Scientist: The target is the Lamin Tail Domain from Hymenobacter: MGIKIKHELGLSITSVENEKDNEEKVEKIFVKASRNVNLGDYLIYDATFDDDEGLSNRGRHVYRFPKCELAEGQRAVLRIEEGVRSPIPVTFGGKPGFRFYWGRKGPVINNGGDKLTLVEIKGSSVHTA

The starting minibinder is: QPFSYAHAERLSENVTVFLVRKREGGRESLDVLVLDSKTNRSATERFPLPSSASRSSGDSELSAEELRAALKFAEKHGFDDFEPLIAEALASR

Predicted complex (target, then binder):
Amino acid sequence: MGIKIKHELGLSITSVENEKDNEEKVEKIFVKASRNVNLGDYLIYDATFDDDEGLSNRGRHVYRFPKCELAEGQRAVLRIEEGVRSPIPVTFGGKPGFRFYWGRKGPVINNGGDKLTLVEIKGSSVHTA
Amino acid sequence: QPFSYAHAERLSENVTVFLVRKREGGRESLDVLVLDSKTNRSATERFPLPSSASRSSGDSELSAEELRAALKFAEKHGFDDFEPLIAEALASR
Repeated sequence: MGIKIKHELGLSITSVENEKDNEEKVEKIFVKASRNVNLGDYLIYDATFDDDEGLSNRGRHVYRFPKCELAEGQRAVLRIEEGVRSPIPVTFGGKPGFRFYWGRKGPVINNGGDKLTLVEIKGSSVHTA
Repeated sequence: QPFSYAHAERLSENVTVFLVRKREGGRESLDVLVLDSKTNRSATERFPLPSSASRSSGDSELSAEELRAALKFAEKHGFDDFEPLIAEALASR
């Protein structure tokens, strides 16, 4: 066993609702902060790739959060539908959080929610393995 | 154990390229993401990285291999605003 250097994100995807999984037929991505973060340091993208590299008709599937402070334990939902870019205060089980809109209708997830990648944006490459 | 992080390179007022290095099972790849914040247009593509490619935690500049991947991506997806910028950066290597 070697010494392990961890690079832990301050944000994680906790659940994904495909359009067929809810009555609203709106794709939703739920995130939660494991420490105080600024959501503007994070993006989500669809990393679904097949063996035919370089040939993709999936369109553009990148969402970068606007600046928004999220305290440890707070949650947010990203709705894949038209709406404003600014964060909207909401509650999750009585706790404060935020709602965001992608700004266009889906589909983005296409039943492949396990293919979403949440990424912290850094000015320099510091990584662990 | 798998992890992802992005290096961002701002190419113009509204266009940012994000490079996401991913490691899965000892193999590495580069996901190139382009986001135009003015139009909310974006595109992504994944490129395998050579096993001999060197990586530095402090390296802030794109490698020649990363620049060639970004150029191919820009040409394919018609991001005309930054093809010349990428080509110039590659030529300066």

Colleague: All structures and binding outcomes here come from computation, not measurement.

Scientist: The first step is H7F, on the binder's first strand, where histidine only grazes target K122 through S125. Is that a gain or a loss for binding?

Colleague: A predicted gain, so it becomes the reference. F7 rests against target K122 and G123, and the binder shifts, bringing its E9 and A89 to target H127 and its R10 to target V126. The nonpolar ring may suit the hydrocarbon part of the lysine.

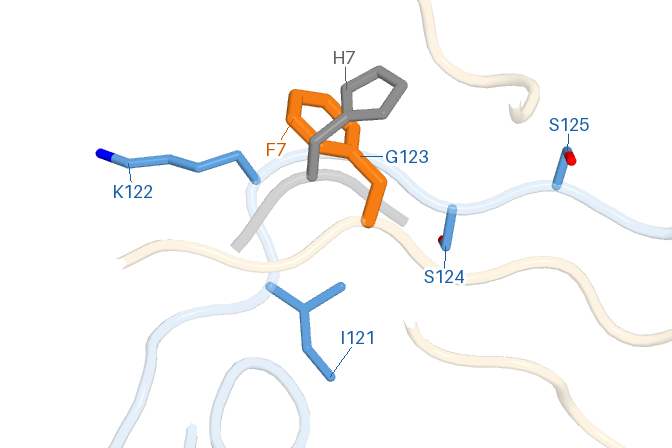
H7F near target K122 through S125, with the old side chain gray, the new one orange and target residues blue. Throughout, dashed lines are the polar contacts of just the one model drawn; the text goes by what most predictions agree on, which may be fewer bonds.

Scientist: Next come A6G and F18L. A6 makes backbone hydrogen bonds with target E120 and K122 and touches I121. F18, on strand two, meets target L43, R64 and I121. What is expected relative to the reference?

Colleague: Likely severely impaired, with no reliable placement. Both mutations remove nonpolar surface around target I121, and glycine may loosen the strand, but their effects can't be separated.

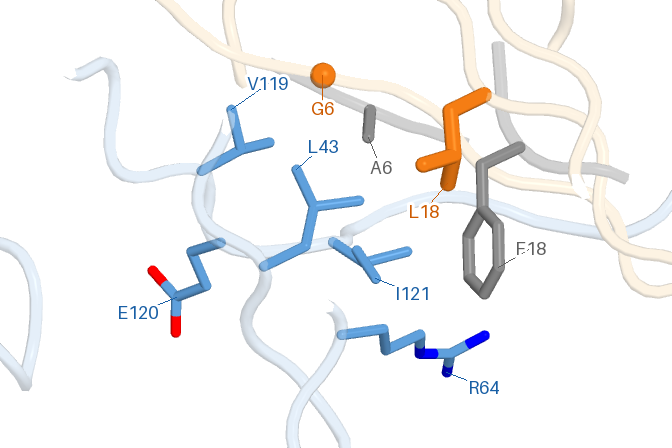
A6G and F18L near target L43, R64 and I121.

Scientist: Does R46F with R93Y at least match the reference? R46, on strand four, lies against target F49, and the terminal R93 brushes target H127.

Colleague: No, it is predicted to fall far short, and its position is uncertain. An aromatic ring beside target F49 sounds plausible, but either mutation could be responsible.

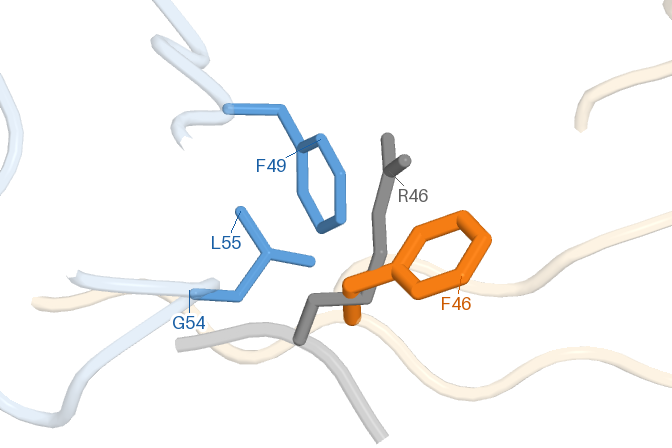
R46F near target F49, G54 and L55.

Scientist: L33, on strand three, sits against target Y45 and V62. Would binding be better or worse after L33K?

Colleague: Much worse in the prediction, with no dependable complex. Lysine probably brings a charge into a patch that favors nonpolar contact.

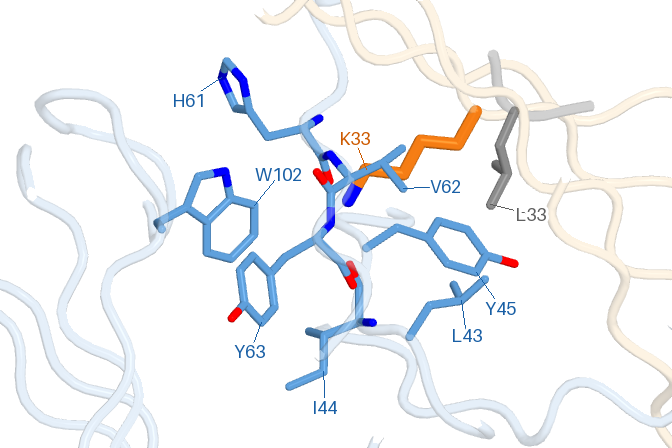
L33K laid onto the earlier design's pose, near target L43, Y45 and V62.

Scientist: And L33A, at that same contact with target Y45 and V62: gain or loss?

Colleague: A large predicted loss, also without a settled pose. Charge alone therefore can't explain this position, which seems to need leucine's nonpolar bulk.

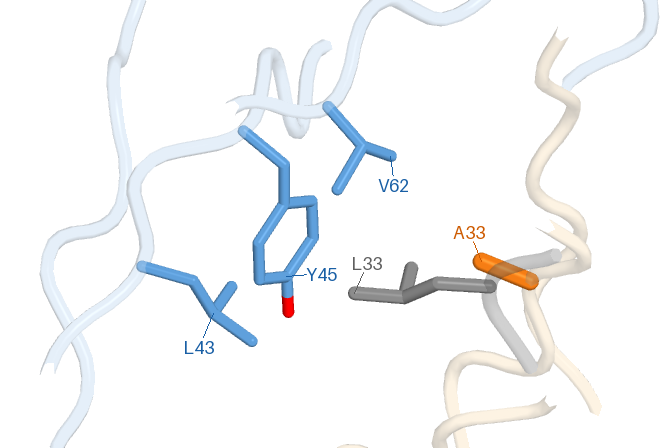
L33A laid onto the earlier design's pose, near target L43, Y45 and V62.

Scientist: Y5, on strand one, leans on target K122. What is the outlook for Y5F?

Colleague: Likely far weaker than the reference, and the docking is unreliable. Only a hydroxyl is removed, and no hydrogen bond to the target is seen for it, so the contacts don't explain this.

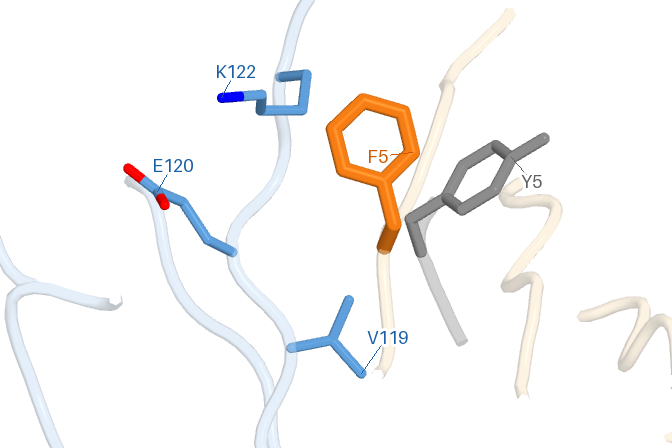
Y5F near target V119, E120 and K122.

Scientist: Now Y5F comes with R46K, changing the residues against target K122 and F49, respectively. Does that pair clear the bar?

Colleague: No, it is expected to miss widely, with no clear binding arrangement. Y5F does that alone, so we learn only that lysine doesn't rescue it.

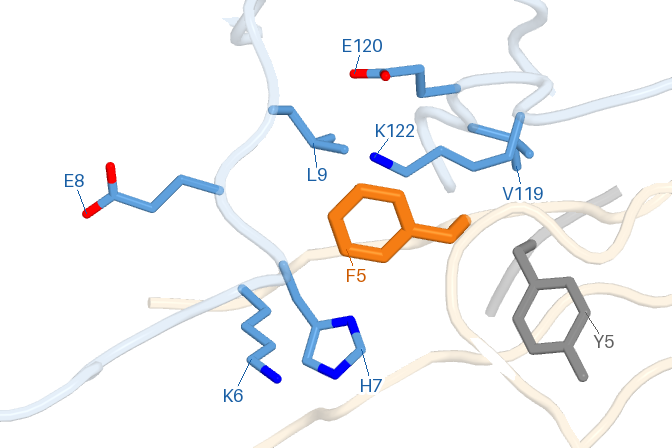
Y5F near target V119, E120 and K122.

Scientist: Binder loop residue S4 skims target H7, L118 and V119, while L35, on strand three, just reaches target V62. Better or worse after S4N with L35M?

Colleague: Worse, the prediction suggests, and the pose is doubtful. Such light contacts offer little explanation, and neither mutation can be singled out.

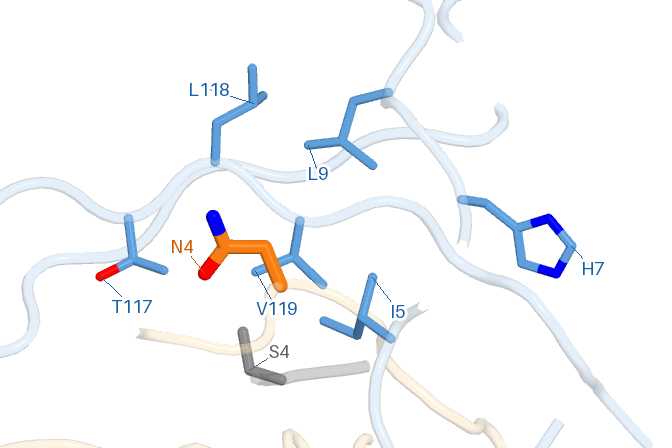
S4N near target H7, L118 and V119.

Scientist: On strand one, E9 rests against target H127 and L11 hardly reaches it. Are E9D and L11I together a gain or a loss?

Colleague: Seemingly a loss in modelled binding. D9 hydrogen-bonds to target S125 and binder K22 to target T117, but I11 has no lasting contact. Binder A6, F7 and A89 lose their packing with target I121, K122 and H127, respectively, which may outweigh the new bonds.

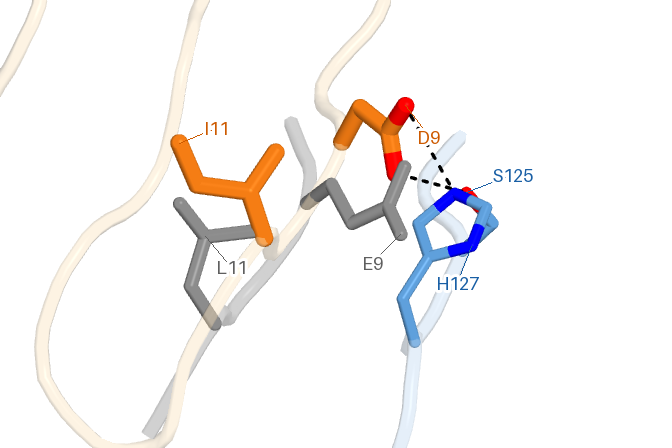
E9D and L11I near target S125 and H127.

Scientist: S42, on strand four, hydrogen-bonds to the backbone of target R60 and touches target V62. How should S42A compare?

Colleague: Likely impaired, with an uncertain placement. Alanine lacks the hydroxyl, which probably helps anchor this strand.

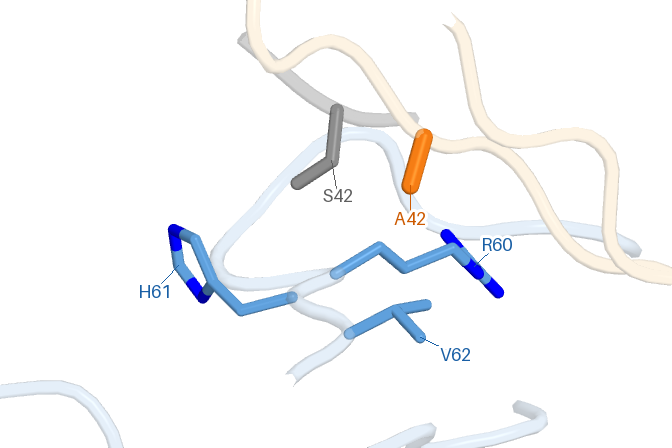
S42A near target R60, H61 and V62.

Scientist: Does S4F hold up to the reference? That serine has only glancing contact with target H7, L118 and V119.

Colleague: No, its predicted binding falls short. F4 does meet target T117, so an added contact is no guarantee. This loop may prefer a small residue.

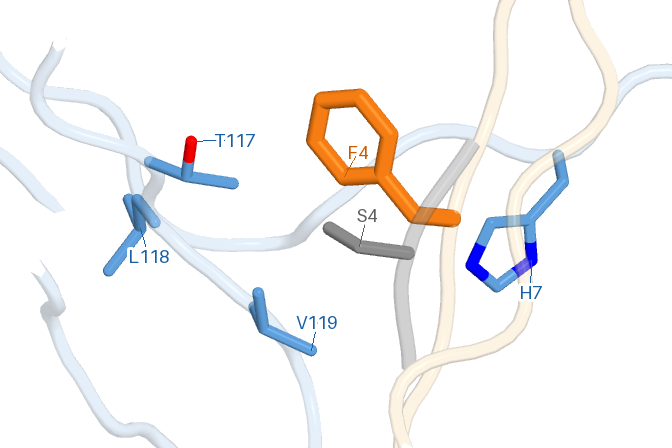
S4F near target H7, T117 and V119.

Scientist: In a binder loop, S60 brushes target G123 through S125, and E61 brushes S125. Better or worse after S60Q with E61H?

Colleague: Neither; computed binding is similar, and the reference stays. Q60 forms a backbone hydrogen bond with target S125, and H61 lies against that serine. These contacts may be too peripheral to matter.

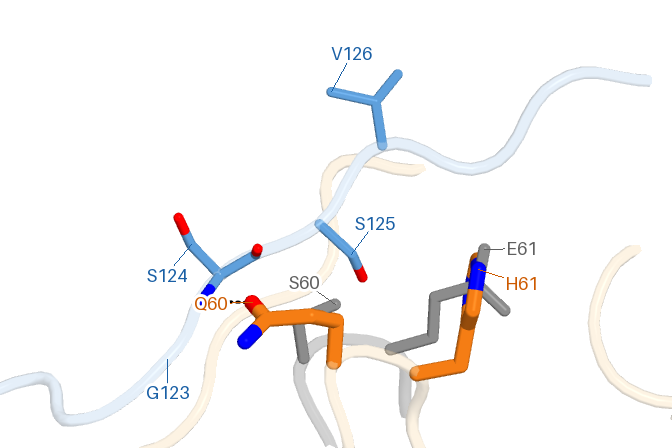
S60Q and E61H near target G123 through V126.

Scientist: The next step combines A6L, at the residue pairing with target E120 and K122 beside I121, and E88D, at a residue of the second helix touching target A129. Gain or loss?

Colleague: A heavy predicted loss, with no trustworthy pose. Leucine may crowd the paired strands, though the shorter aspartate could contribute.

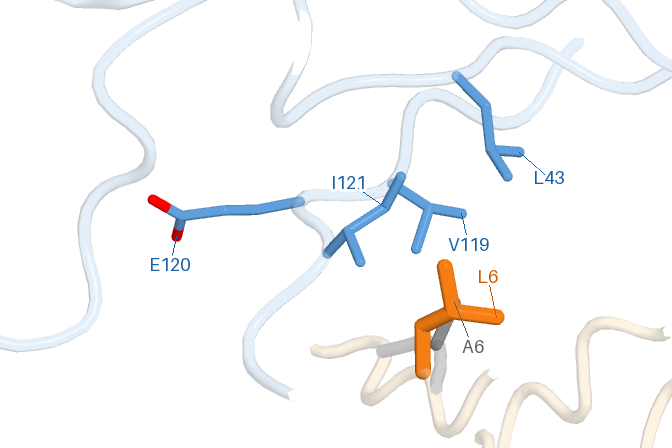
A6L near target L43, V119 and I121.

Scientist: What is expected of A6M alone, replacing the methyl group against target I121?

Colleague: Likely far below the reference, again without a convincing complex. This isolates position 6, and suggests that even a flexible nonpolar chain is too large there.

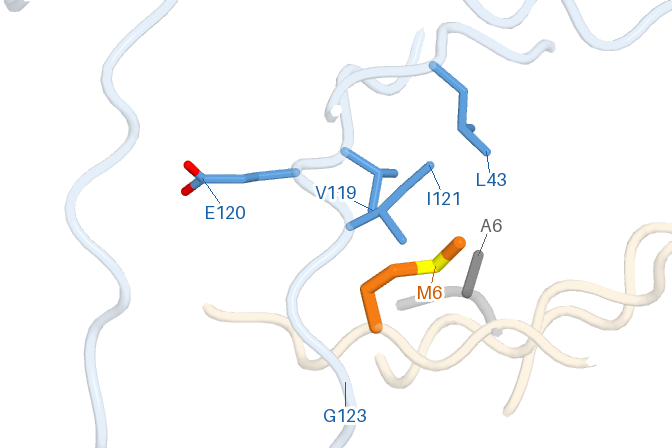
A6M near target L43, V119 and I121.

Scientist: E45, on strand four, has no persistent contact with the target. Is E45S at least as good as the reference?

Colleague: Yes, it is predicted to surpass it by a wide margin, and becomes the new reference, keeping H7F. S45 has no stable contact either. The binder shifts, settling its L35 against target V62, while its E9 and R10 lose contacts with target S125 through H127. The effect is probably indirect, and the contacts don't explain its size.

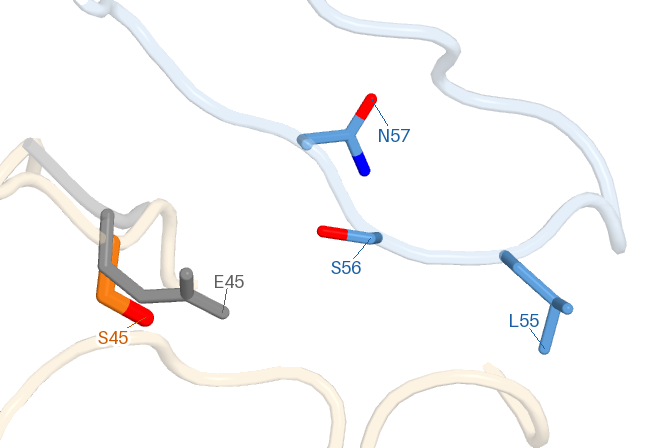
E45S near target L55, S56 and N57.

Scientist: A6 now touches target V119 and I121 while keeping its backbone bonds, and F18 meets target L43, R64 and I121. Better or worse after A6Q with F18Y?

Colleague: Far worse, as modelled. Y18 keeps those neighbors and adds a hydrogen bond to target R64. Q6 still touches V119 and I121 but loses the backbone pairing, and binder Y5 leaves target K122. Disrupted pairing is a plausible cause, though tyrosine's share is unknown.

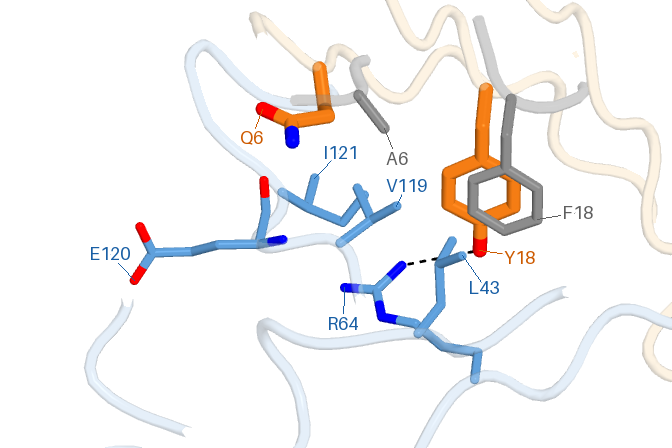
A6Q and F18Y near target L43, R64 and I121.

Scientist: What about A6Q with Y5M, changing that paired alanine and the tyrosine against target K122? Gain or loss?

Colleague: A large predicted loss, with no secure placement. Both positions have proved sensitive on their own, so either mutation might account for it.

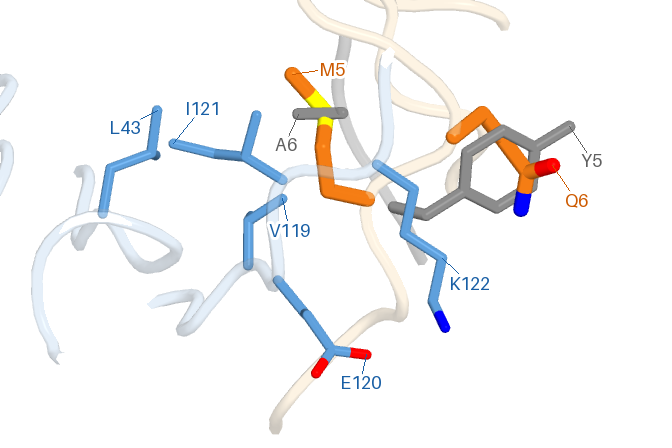
A6Q and Y5M near target E120, I121 and K122.

Scientist: Binder loop residue F3 makes no consistent contact, and T44, on strand four, hydrogen-bonds to the backbone of target G59. What is expected from F3P with T44I?

Colleague: Likely improved, and both carry forward into the reference. P3 nestles against target H7 and L9, and I44 trades the hydrogen bond for contact with target R60. The pose shifts, letting binder E9 hydrogen-bond to target S125 and touch V126 and H127. Proline may steady the loop and isoleucine may suit arginine's hydrocarbon stem, but neither earns the credit alone.

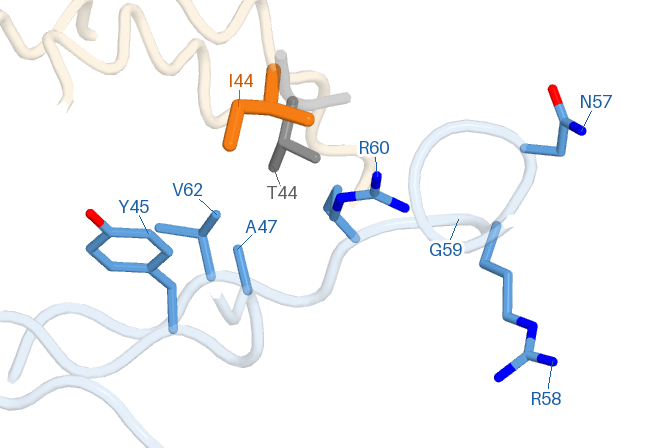
T44I near target G59, R60 and V62.

Scientist: Does A6R meet that standard? The alanine still pairs with target E120 and K122 and touches I121.

Colleague: No, it is predicted to fall far short. R6 touches target V119 and E120 and hydrogen-bonds to the E120 backbone, but the original pairing disappears. The binder shifts, its P3 leaving target L9 and its Y5 and F7 leaving target K122. Once more, a longer side chain seems not to fit.

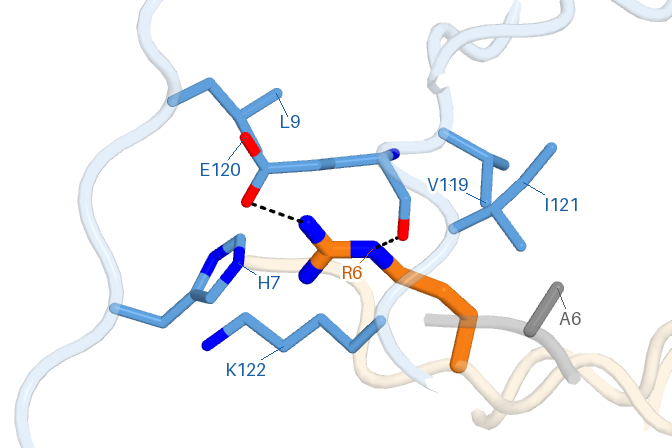
A6R near target V119, E120 and K122.

Scientist: Which design is best overall?

Colleague: The one carrying F3P, H7F, T44I and E45S, with a confidently modelled interface and far better predicted binding than the start: QPPSYAFAERLSENVTVFLVRKREGGRESLDVLVLDSKTNRSAISRFPLPSSASRSSGDSELSAEELRAALKFAEKHGFDDFEPLIAEALASR

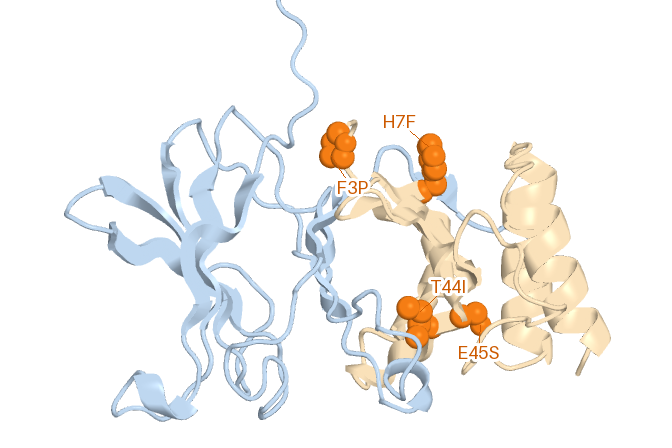
The whole final complex, with the target pale blue, the binder pale orange and side chains that differ from the start as orange spheres.

Scientist: So what does this target want from a binder?

Colleague: The predictions favor a strand that extends the target's sheet, with binder A6, A8 and R10 making backbone hydrogen bonds along target E120 through H127. Position 6 favors alanine, flanked by tyrosine at 5 and phenylalanine at 7 against target K122.

Beside that strand, binder F18, V20, L33 and L35 cover target L43, Y45, V62, V119 and I121 with nonpolar side chains. Polar anchors surround them, including binder D31 to target Y45, S42 to the target R60 backbone, and E24 in a salt bridge with target K115, though only S42 among these is mutated here. Serine is favored over glutamate at binder position 45, and proline at 3 with isoleucine at 44 is favored as a pair.

The predictions argue against enlarging binder A6, shrinking or charging L33, removing the hydroxyl of Y5 or S42, and putting a bulky ring at position 4. New contacts seem to offer little when they come at the cost of the strand's pairing or packing.